Designing a minibinder against ribosomal processing cysteine protease Prp

The target is ribosomal processing cysteine protease Prp: MIEIYETSTSLAVNGHANAGVKGESVPCEAVTAMINMFVMGADHYQNIEYELESGHFYINTKQIVYVCDPILKALKLGLQSVAEAYPEYISYEKA

The starting minibinder is: SEEEKEREIIKQADTAFELLIDLLEKIKKSKNLSEKERKFFLNLLEIIKFFLRIAQIIAEEDIKDEKAKEDIKKRAEIIIKEAEKLEKKLNS

A model of the two together, with the target as the first chain:
């Protein structure tokens, strides 16, 4: 299961929807692709600090400059969309 | 160095493009989609196209090697066009 937590200051994505036996590979690949594209896009405009490794992504969203807001919003909307479509594998909680 | 930053950008783009190509292929092969899955795929394709346009801007602004710059821009455009074809199929 992938667990996504958003607060006013952070976005965290943890776990694996490693459901090769049970589930579609599309949800996991969509999450991975969106995170990688976010990092590439945001890093263009600013030197971002984040944690990214197998089964873990974390970013303090207070560091994001105004011009990167659309890039961060695209990531959040994409993660919300995948969690809505695959609630058995992915959860999104906003605190 | 500027050369190392450029190589990093090229590596990031290669990784992203490989993930997207594989993802689009899986979407293309998906059968018997529920309305929920169809809506998700359409939303996902729009987000993918947005990010690919950002990648083209990055290539134009940050890559000095003209061959590498044009390669990234072209690869992004190809994936965008594939995404558009899938959108038409999903909406038909």
């Amino acid at each position: 299961m992938i667990e996504i937590y958003e607060t006013s200051t952070s976005l965290a994505v943890n776990g694996h929807a490693n459901a090769g036996v049970k589930g579609e590979s599309v949800p996991c690949e969509a999450v991975t692709a969106m995170i990688n594209m976010f990092v590439m896009g945001a890093d263009h405009y600013q030197n971002i600090e984040y944690e990214l490794e197998s089964g873990h992504f974390y970013i303090n969203t207070k560091q994001i400059v105004y011009v990167c807001d659309p890039i961060l919003k695209a990531l959040k909307l994409g993660l919300q969309s995948v969690a809505e479509a695959y609630p058995e594998y992915i959860s999104y909680e906003k605190a | 160095s500027e050369e190392e930053k450029e190589r990093e950008i090229i590596k990031q783009a290669d990784t992203a493009f490989e993930l997207l190509i594989d993802l689009l292929e899986k979407i293309k092969k998906s059968k018997n989609l529920s309305e929920k899955e169809r809506k998700f795929f359409l939303n996902l394709l729009e987000i993918i196209k947005f990010f690919l346009r950002i990648a083209q801007i990055i290539a134009e602004e940050d890559i000095k090697d003209e061959k590498a710059k044009e390669d990234i821009k072209k690869r992004a455009e190809i994936i965008i066009k594939e995404a558009e074809k899938l959108e038409k199929k999903l909406n038909s």

Everything said here about structure and binding comes from computed predictions, not from measurements.

Trial 1. What happens when the binder's first helix takes the mutation L to Q at position 19?

Prediction: The design is a better predicted binder than the start and becomes the running best. L19 lies against the target's T32, A33 and N36, whereas Q19 makes a hydrogen bond to N36. Elsewhere, the binder's E37 comes into contact with the target's Y86. Pairing two amide side chains plausibly suits this partly polar patch, though the gain may not come from that bond alone.

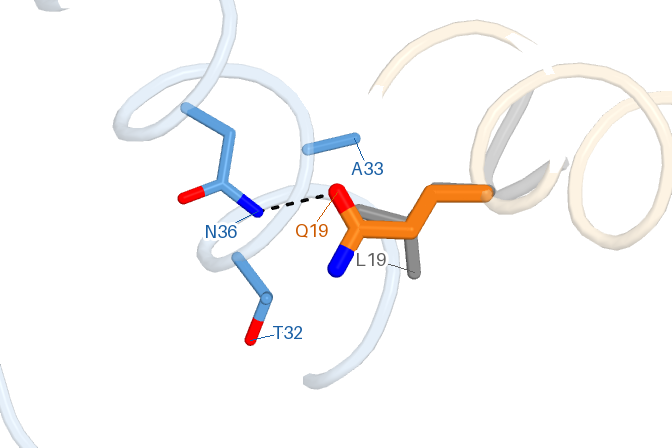
L to Q at binder position 19, with the old side chain gray, the new one orange and target residues T32, A33 and N36 blue. Only one of the repeated predictions is pictured each time, with dashes for its possible hydrogen bonds; the text follows the consensus of the predictions, so the two can differ.

Trial 2. How does I to D at position 58, in the second helix, compare with the running best?

Prediction: Predicted binding is about the same, so I58 stays. Both side chains rest against the target's H44, and the binder's A16 picks up a contact with the target's M40. Histidine can sit beside either nonpolar or acidic groups, which may explain the tolerance.

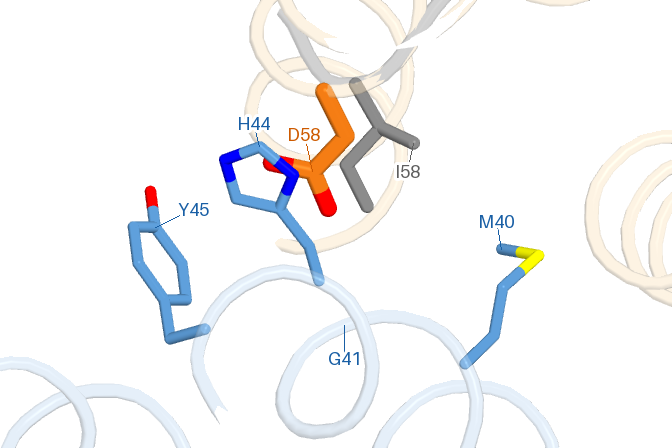
I to D at binder position 58, with target residues M40, G41, H44 and Y45.

Trial 3. What is the effect of E to Q at position 37, in the second helix?

Prediction: The mutation gives a better predicted binder and is carried forward. E37 touches the target's Y86 and forms a hydrogen bond with it. Q37 gives up that bond but lies against both A85 and Y86. A neutral amide may settle more easily than a charge against these largely nonpolar side chains, at least in this version of the binder.

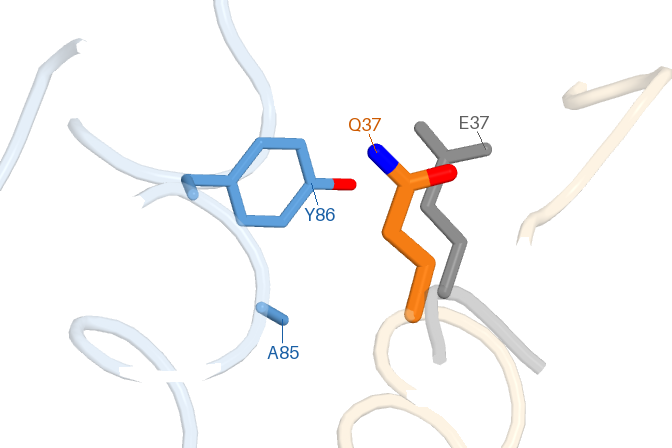
E to Q at binder position 37, with target residues A85 and Y86.

Trial 4. What follows from combining K to T at position 26, in the first helix, with F to Y at position 40, in the second?

Prediction: This is a far poorer predicted binder, and neither mutation is kept. In the running best, K26 touches the target's V26 and forms a salt bridge with its E29, while F40 nestles among the target's A30, S81, V82, A85 and Y86. The mutant cannot be placed reliably on the target, so its contacts are unknown. Threonine cannot supply the salt bridge, and tyrosine brings a hydroxyl to a mostly nonpolar pocket, so either or both could be responsible.

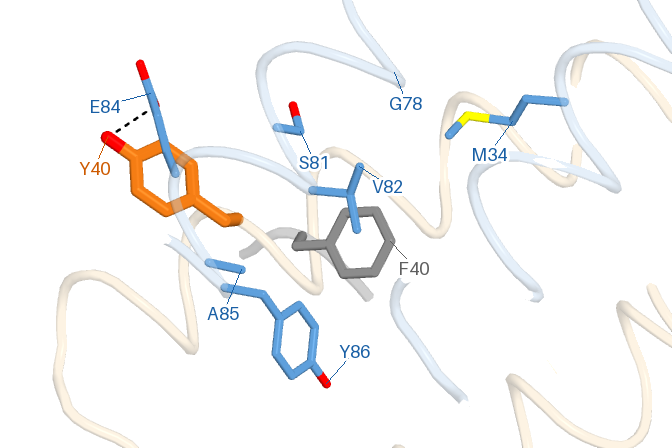
F to Y at binder position 40, with target residues M34, G78, S81, V82, E84, A85 and Y86.

Trial 5. How does the design fare with A to I at position 16 and A to I at position 55, in the first and second helices respectively?

Prediction: Together they make a better predicted binder, the new running best. A16 has no steady contact with the target, and A55 only grazes its M40. I16 reaches the target's N36, M37 and M40, while I55 and the binder's Q12 also settle against M40. The larger nonpolar side chains probably fill space around the methionines, but the credit cannot be divided between them.

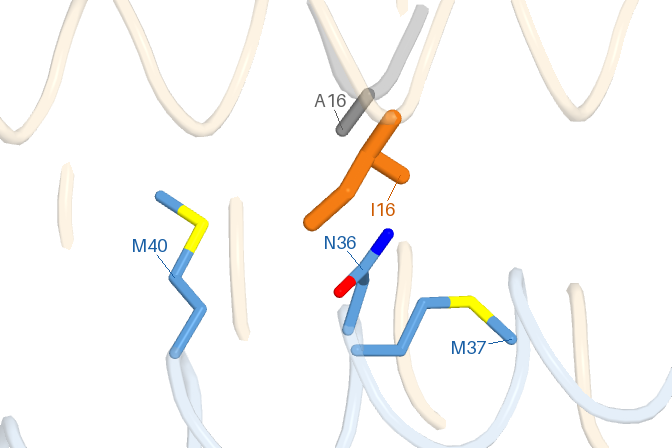
A to I at binder position 16, with target residues N36, M37 and M40.

Trial 6. What about I to Y at position 9, in the first helix, together with I to W at position 55?

Prediction: The result is a poorer predicted binder, and the running best stands. Y9 leans on the target's M40, which I9 only brushes, and W55 adds the target's M37 to the M40 contact of I55. The binder's A13 and D62 also gain contacts. However, its I47 leaves the target's M34, its I58 leaves M40, and its E61 loses a hydrogen bond to H44. The bulky rings may shift the second helix out of its fit.

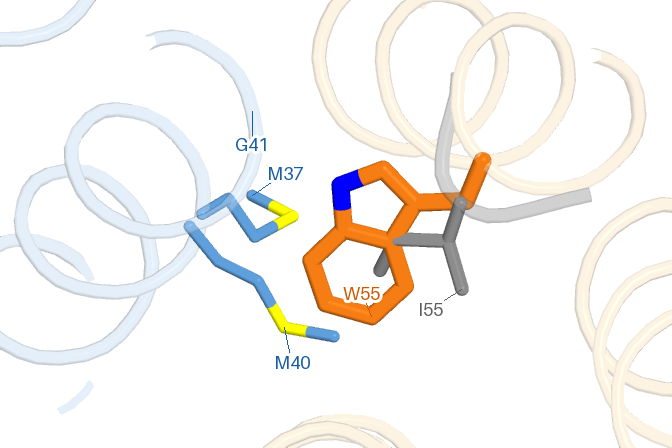
I to W at binder position 55, with target residues M37, M40 and G41.

Trial 7. What comes of K to I at position 5 and Q to L at position 19, both in the first helix?

Prediction: The design is a comparable predicted binder and is not adopted. Position 5 has no lasting target contact with either residue. L19 trades the hydrogen bond to the target's N36 for its original packing against T32, A33 and N36. Glutamine's earlier advantage does not show here, perhaps because the surrounding binder has changed.

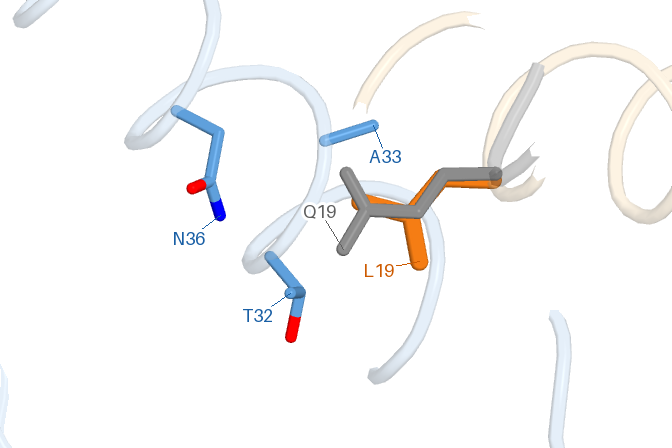
Q to L at binder position 19, with target residues T32, A33 and N36.

Trial 8. How does Q to E at position 19, paired with F to Y at position 40, turn out?

Prediction: The pair yields a far poorer predicted binder and is dropped. E19 keeps the hydrogen bond to the target's N36. Y40 retains the target's S81, V82, A85 and Y86 but loses A30, while the binder's Q37 and I47 part from the target's A85 and M34 respectively. Y40 is shared with trial 4, which casts suspicion on its hydroxyl. It is not tested alone, however, and the new charge at position 19 may contribute.

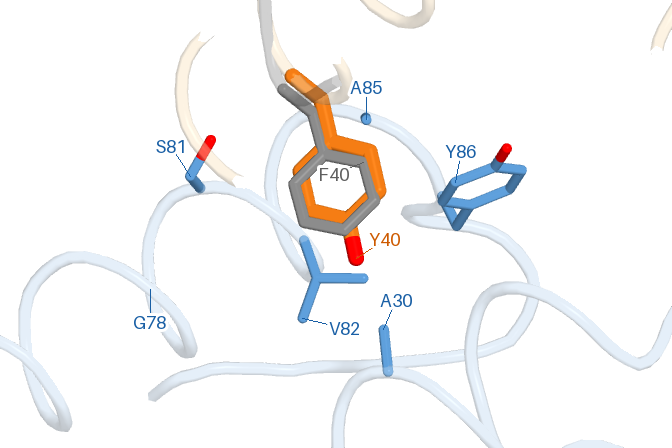
F to Y at binder position 40, with target residues A30, G78, S81, V82, A85 and Y86.

Trial 9. What happens with Q to I at position 12, in the first helix, and F to H at position 51, in the second?

Prediction: Little changes in predicted binding, and Q12 and F51 remain. Either residue at position 12 touches the target's M40. F51 spans the target's M37, F38, I71 and A74, whereas H51 touches only M37 and forms a hydrogen bond to its backbone. The binder's I47 moves from the target's M34 to A74, and its I48 meets M37. The new bond and packing may offset the lost aromatic contacts.

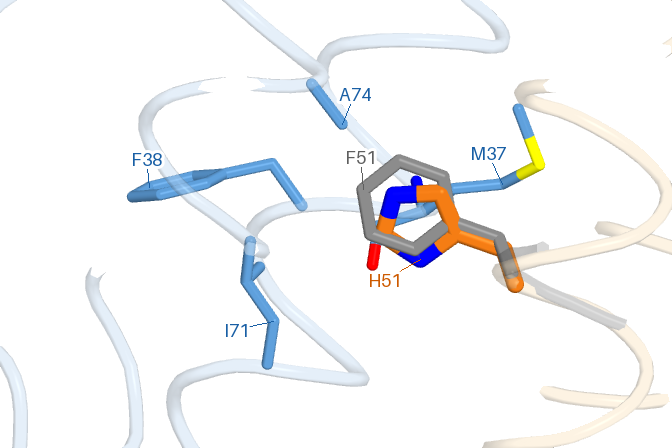
F to H at binder position 51, with target residues M37, F38, I71 and A74.

Trial 10. What does F to V at position 40 do on its own?

Prediction: Valine makes a poorer predicted binder, so F40 stays. V40 reaches the target's S81 and A85 but no longer A30, V82 or Y86. The binder's Q37 and I47 also lose contacts, although its Q19 gains the target's A33 and its F41 gains Y86. Being nonpolar is apparently not enough here, as the pocket seems to need the reach of the phenyl ring.

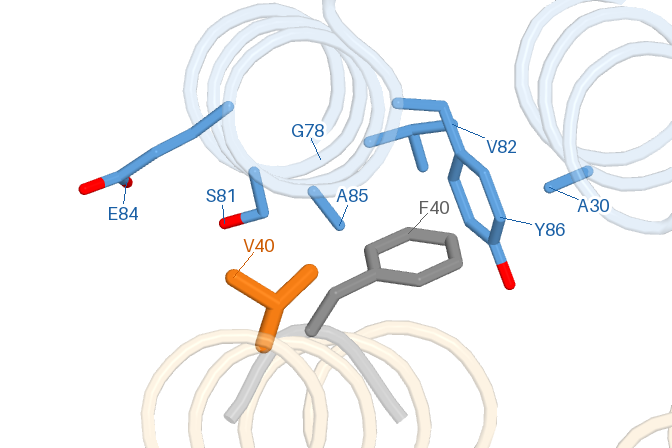
F to V at binder position 40, with target residues A30, G78, S81, V82, E84, A85 and Y86.

Trial 11. How does the design respond to N to L at position 43, in the second helix?

Prediction: It is about as good a predicted binder as the running best, which keeps N43. The asparagine forms a hydrogen bond with the target's S81, while leucine rests on the target's L77 instead. A polar contact seems to be exchanged for a nonpolar one of similar worth.

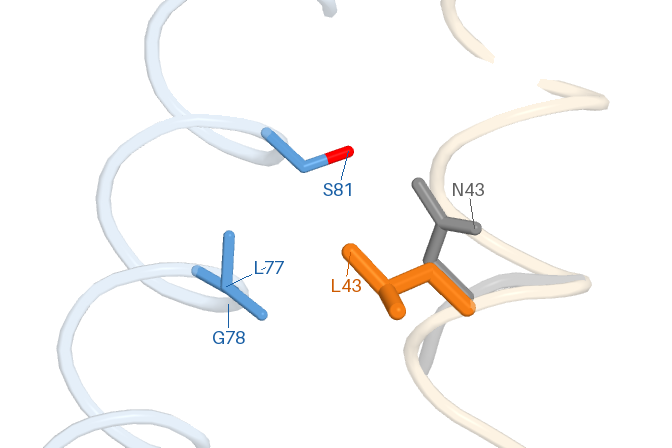
N to L at binder position 43, with target residues L77, G78 and S81.

Trial 12. What results from E to A at position 8, in the first helix, along with Q to E at position 37?

Prediction: Predicted binding holds roughly level, and neither mutation is carried forward. Neither E8 nor A8 makes steady contact with the target. E37 still touches the target's Y86 and recovers its hydrogen bond there, but lacks the contact that Q37 makes with A85.

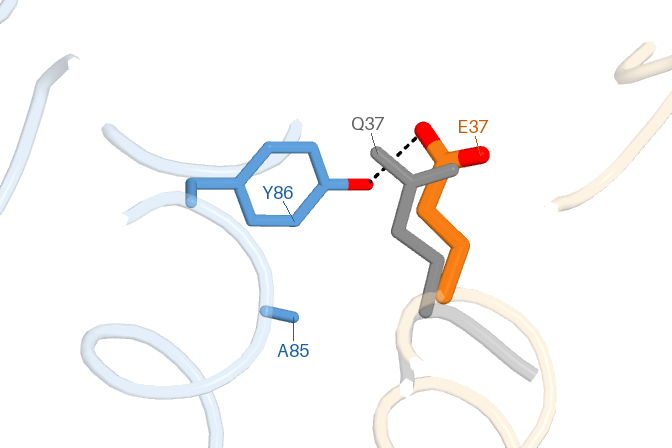
Q to E at binder position 37, with target residues A85 and Y86.

Trial 13. And what does Q to E at position 37 do alone?

Prediction: This too is a comparable predicted binder, and Q37 stays. The same exchange occurs, with a hydrogen bond to the target's Y86 replacing contact with A85. Undoing the mutation of trial 3 thus has no clear cost in the present design, and the contacts do not explain why.

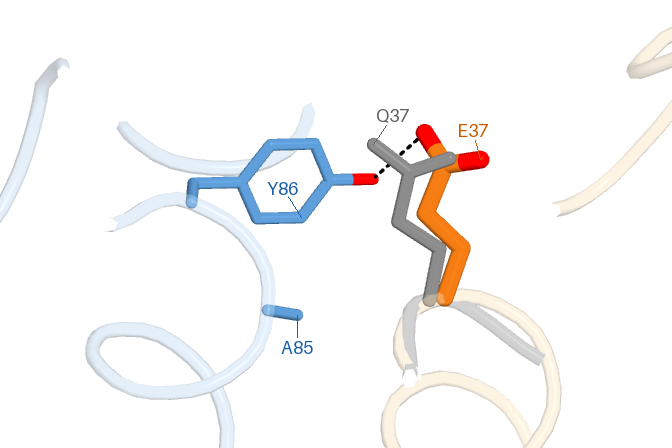
Q to E at binder position 37, beside the target's A85 and Y86.

Trial 14. What is the outcome of Q to W at position 19 with L to N at position 20, neighbours in the first helix?

Prediction: The design is neither a clearly better nor a clearly poorer predicted binder, so the running best is unchanged. W19 covers the target's T32, A33 and N36 in place of the hydrogen bond to N36. L20 sits against the target's M37, whereas N20 only skims A33 and M37. Broader packing at one position may balance looser packing at the other, or both may matter little.

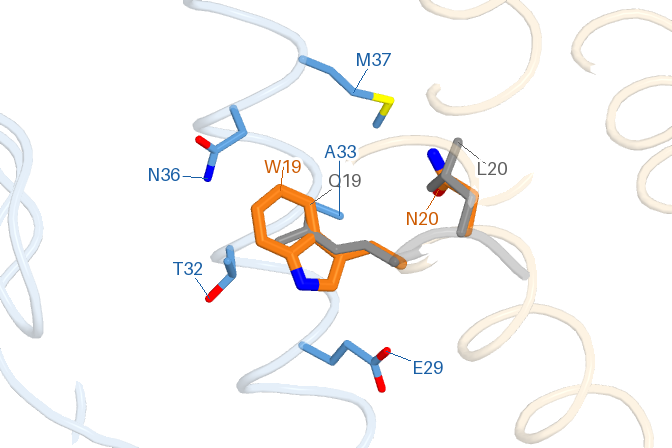
Q to W at binder position 19 and L to N at position 20, with target residues E29, T32, A33, N36 and M37.

Trial 15. How does I to M at position 55 compare?

Prediction: The two designs are similar predicted binders, and I55 is retained. Either side chain lies against the target's M40. Elsewhere, the binder's Q19 gains the target's A33 and its I47 loses M34. Methionine, nonpolar and close in size, probably does much the same job as isoleucine.

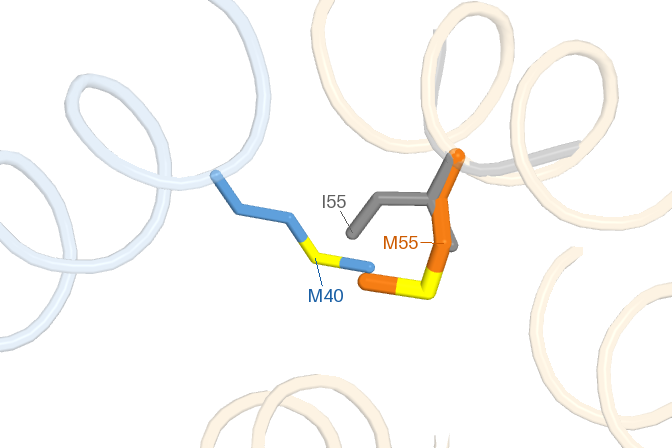
I to M at binder position 55, with target residue M40.

Trial 16. What is the effect of Q to M at position 19?

Prediction: Predicted binding is essentially unchanged, and Q19 stays. M19 lies along the target's T32 and N36 without glutamine's hydrogen bond to N36. In this design, the patch appears to accept packing about as readily as a polar bond.

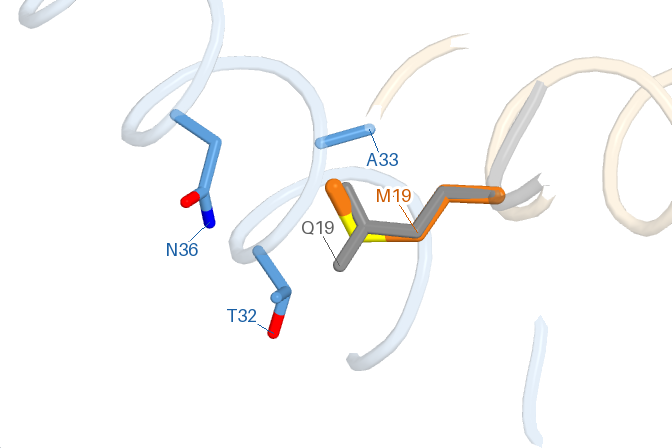
Q to M at binder position 19, with target residues T32, A33 and N36.

The best design overall is: SEEEKEREIIKQADTIFEQLIDLLEKIKKSKNLSEKQRKFFLNLLEIIKFFLRIIQIIAEEDIKDEKAKEDIKKRAEIIIKEAEKLEKKLNS

It carries A to I at position 16, L to Q at position 19, E to Q at position 37 and A to I at position 55. It is a far better predicted binder than the start, and its interface is modelled with confidence.

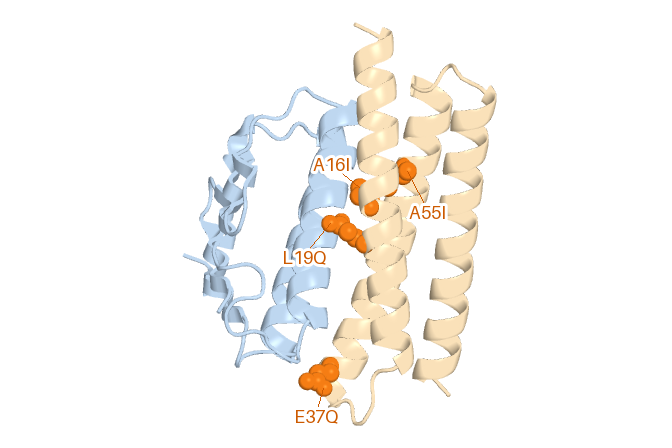
The whole final complex, with the target pale blue, the binder pale orange and the side chains that differ from the start as orange spheres.

The predictions favor a binder that covers the target's nonpolar patches with side chains of fitting size. The clearest preference is for phenylalanine at binder position 40, among the target's A30, S81, V82, A85 and Y86. Medium-sized nonpolar residues at positions 16 and 55 are favored as a pair around the target's M37 and M40, with isoleucine or methionine serving at 55. The binder's L23, L44, I47, F50 and F51 extend this nonpolar face, though of these only F51 is varied.

Among polar contacts, the best design pairs its K26 with the target's E29 and its E61 and D62 with the target's H44, none of them tested in isolation. Glutamine is a reasonable choice at binder positions 19 and 37, but its predicted advantage seems to depend on the rest of the design, and positions 43 and 58 accept both the polar and the nonpolar residues tried. The predictions argue against shrinking F40 to valine and, with less certainty about the cause, against tyrosine at 40, giving up K26, or placing large aromatic rings at 9 and 55 together.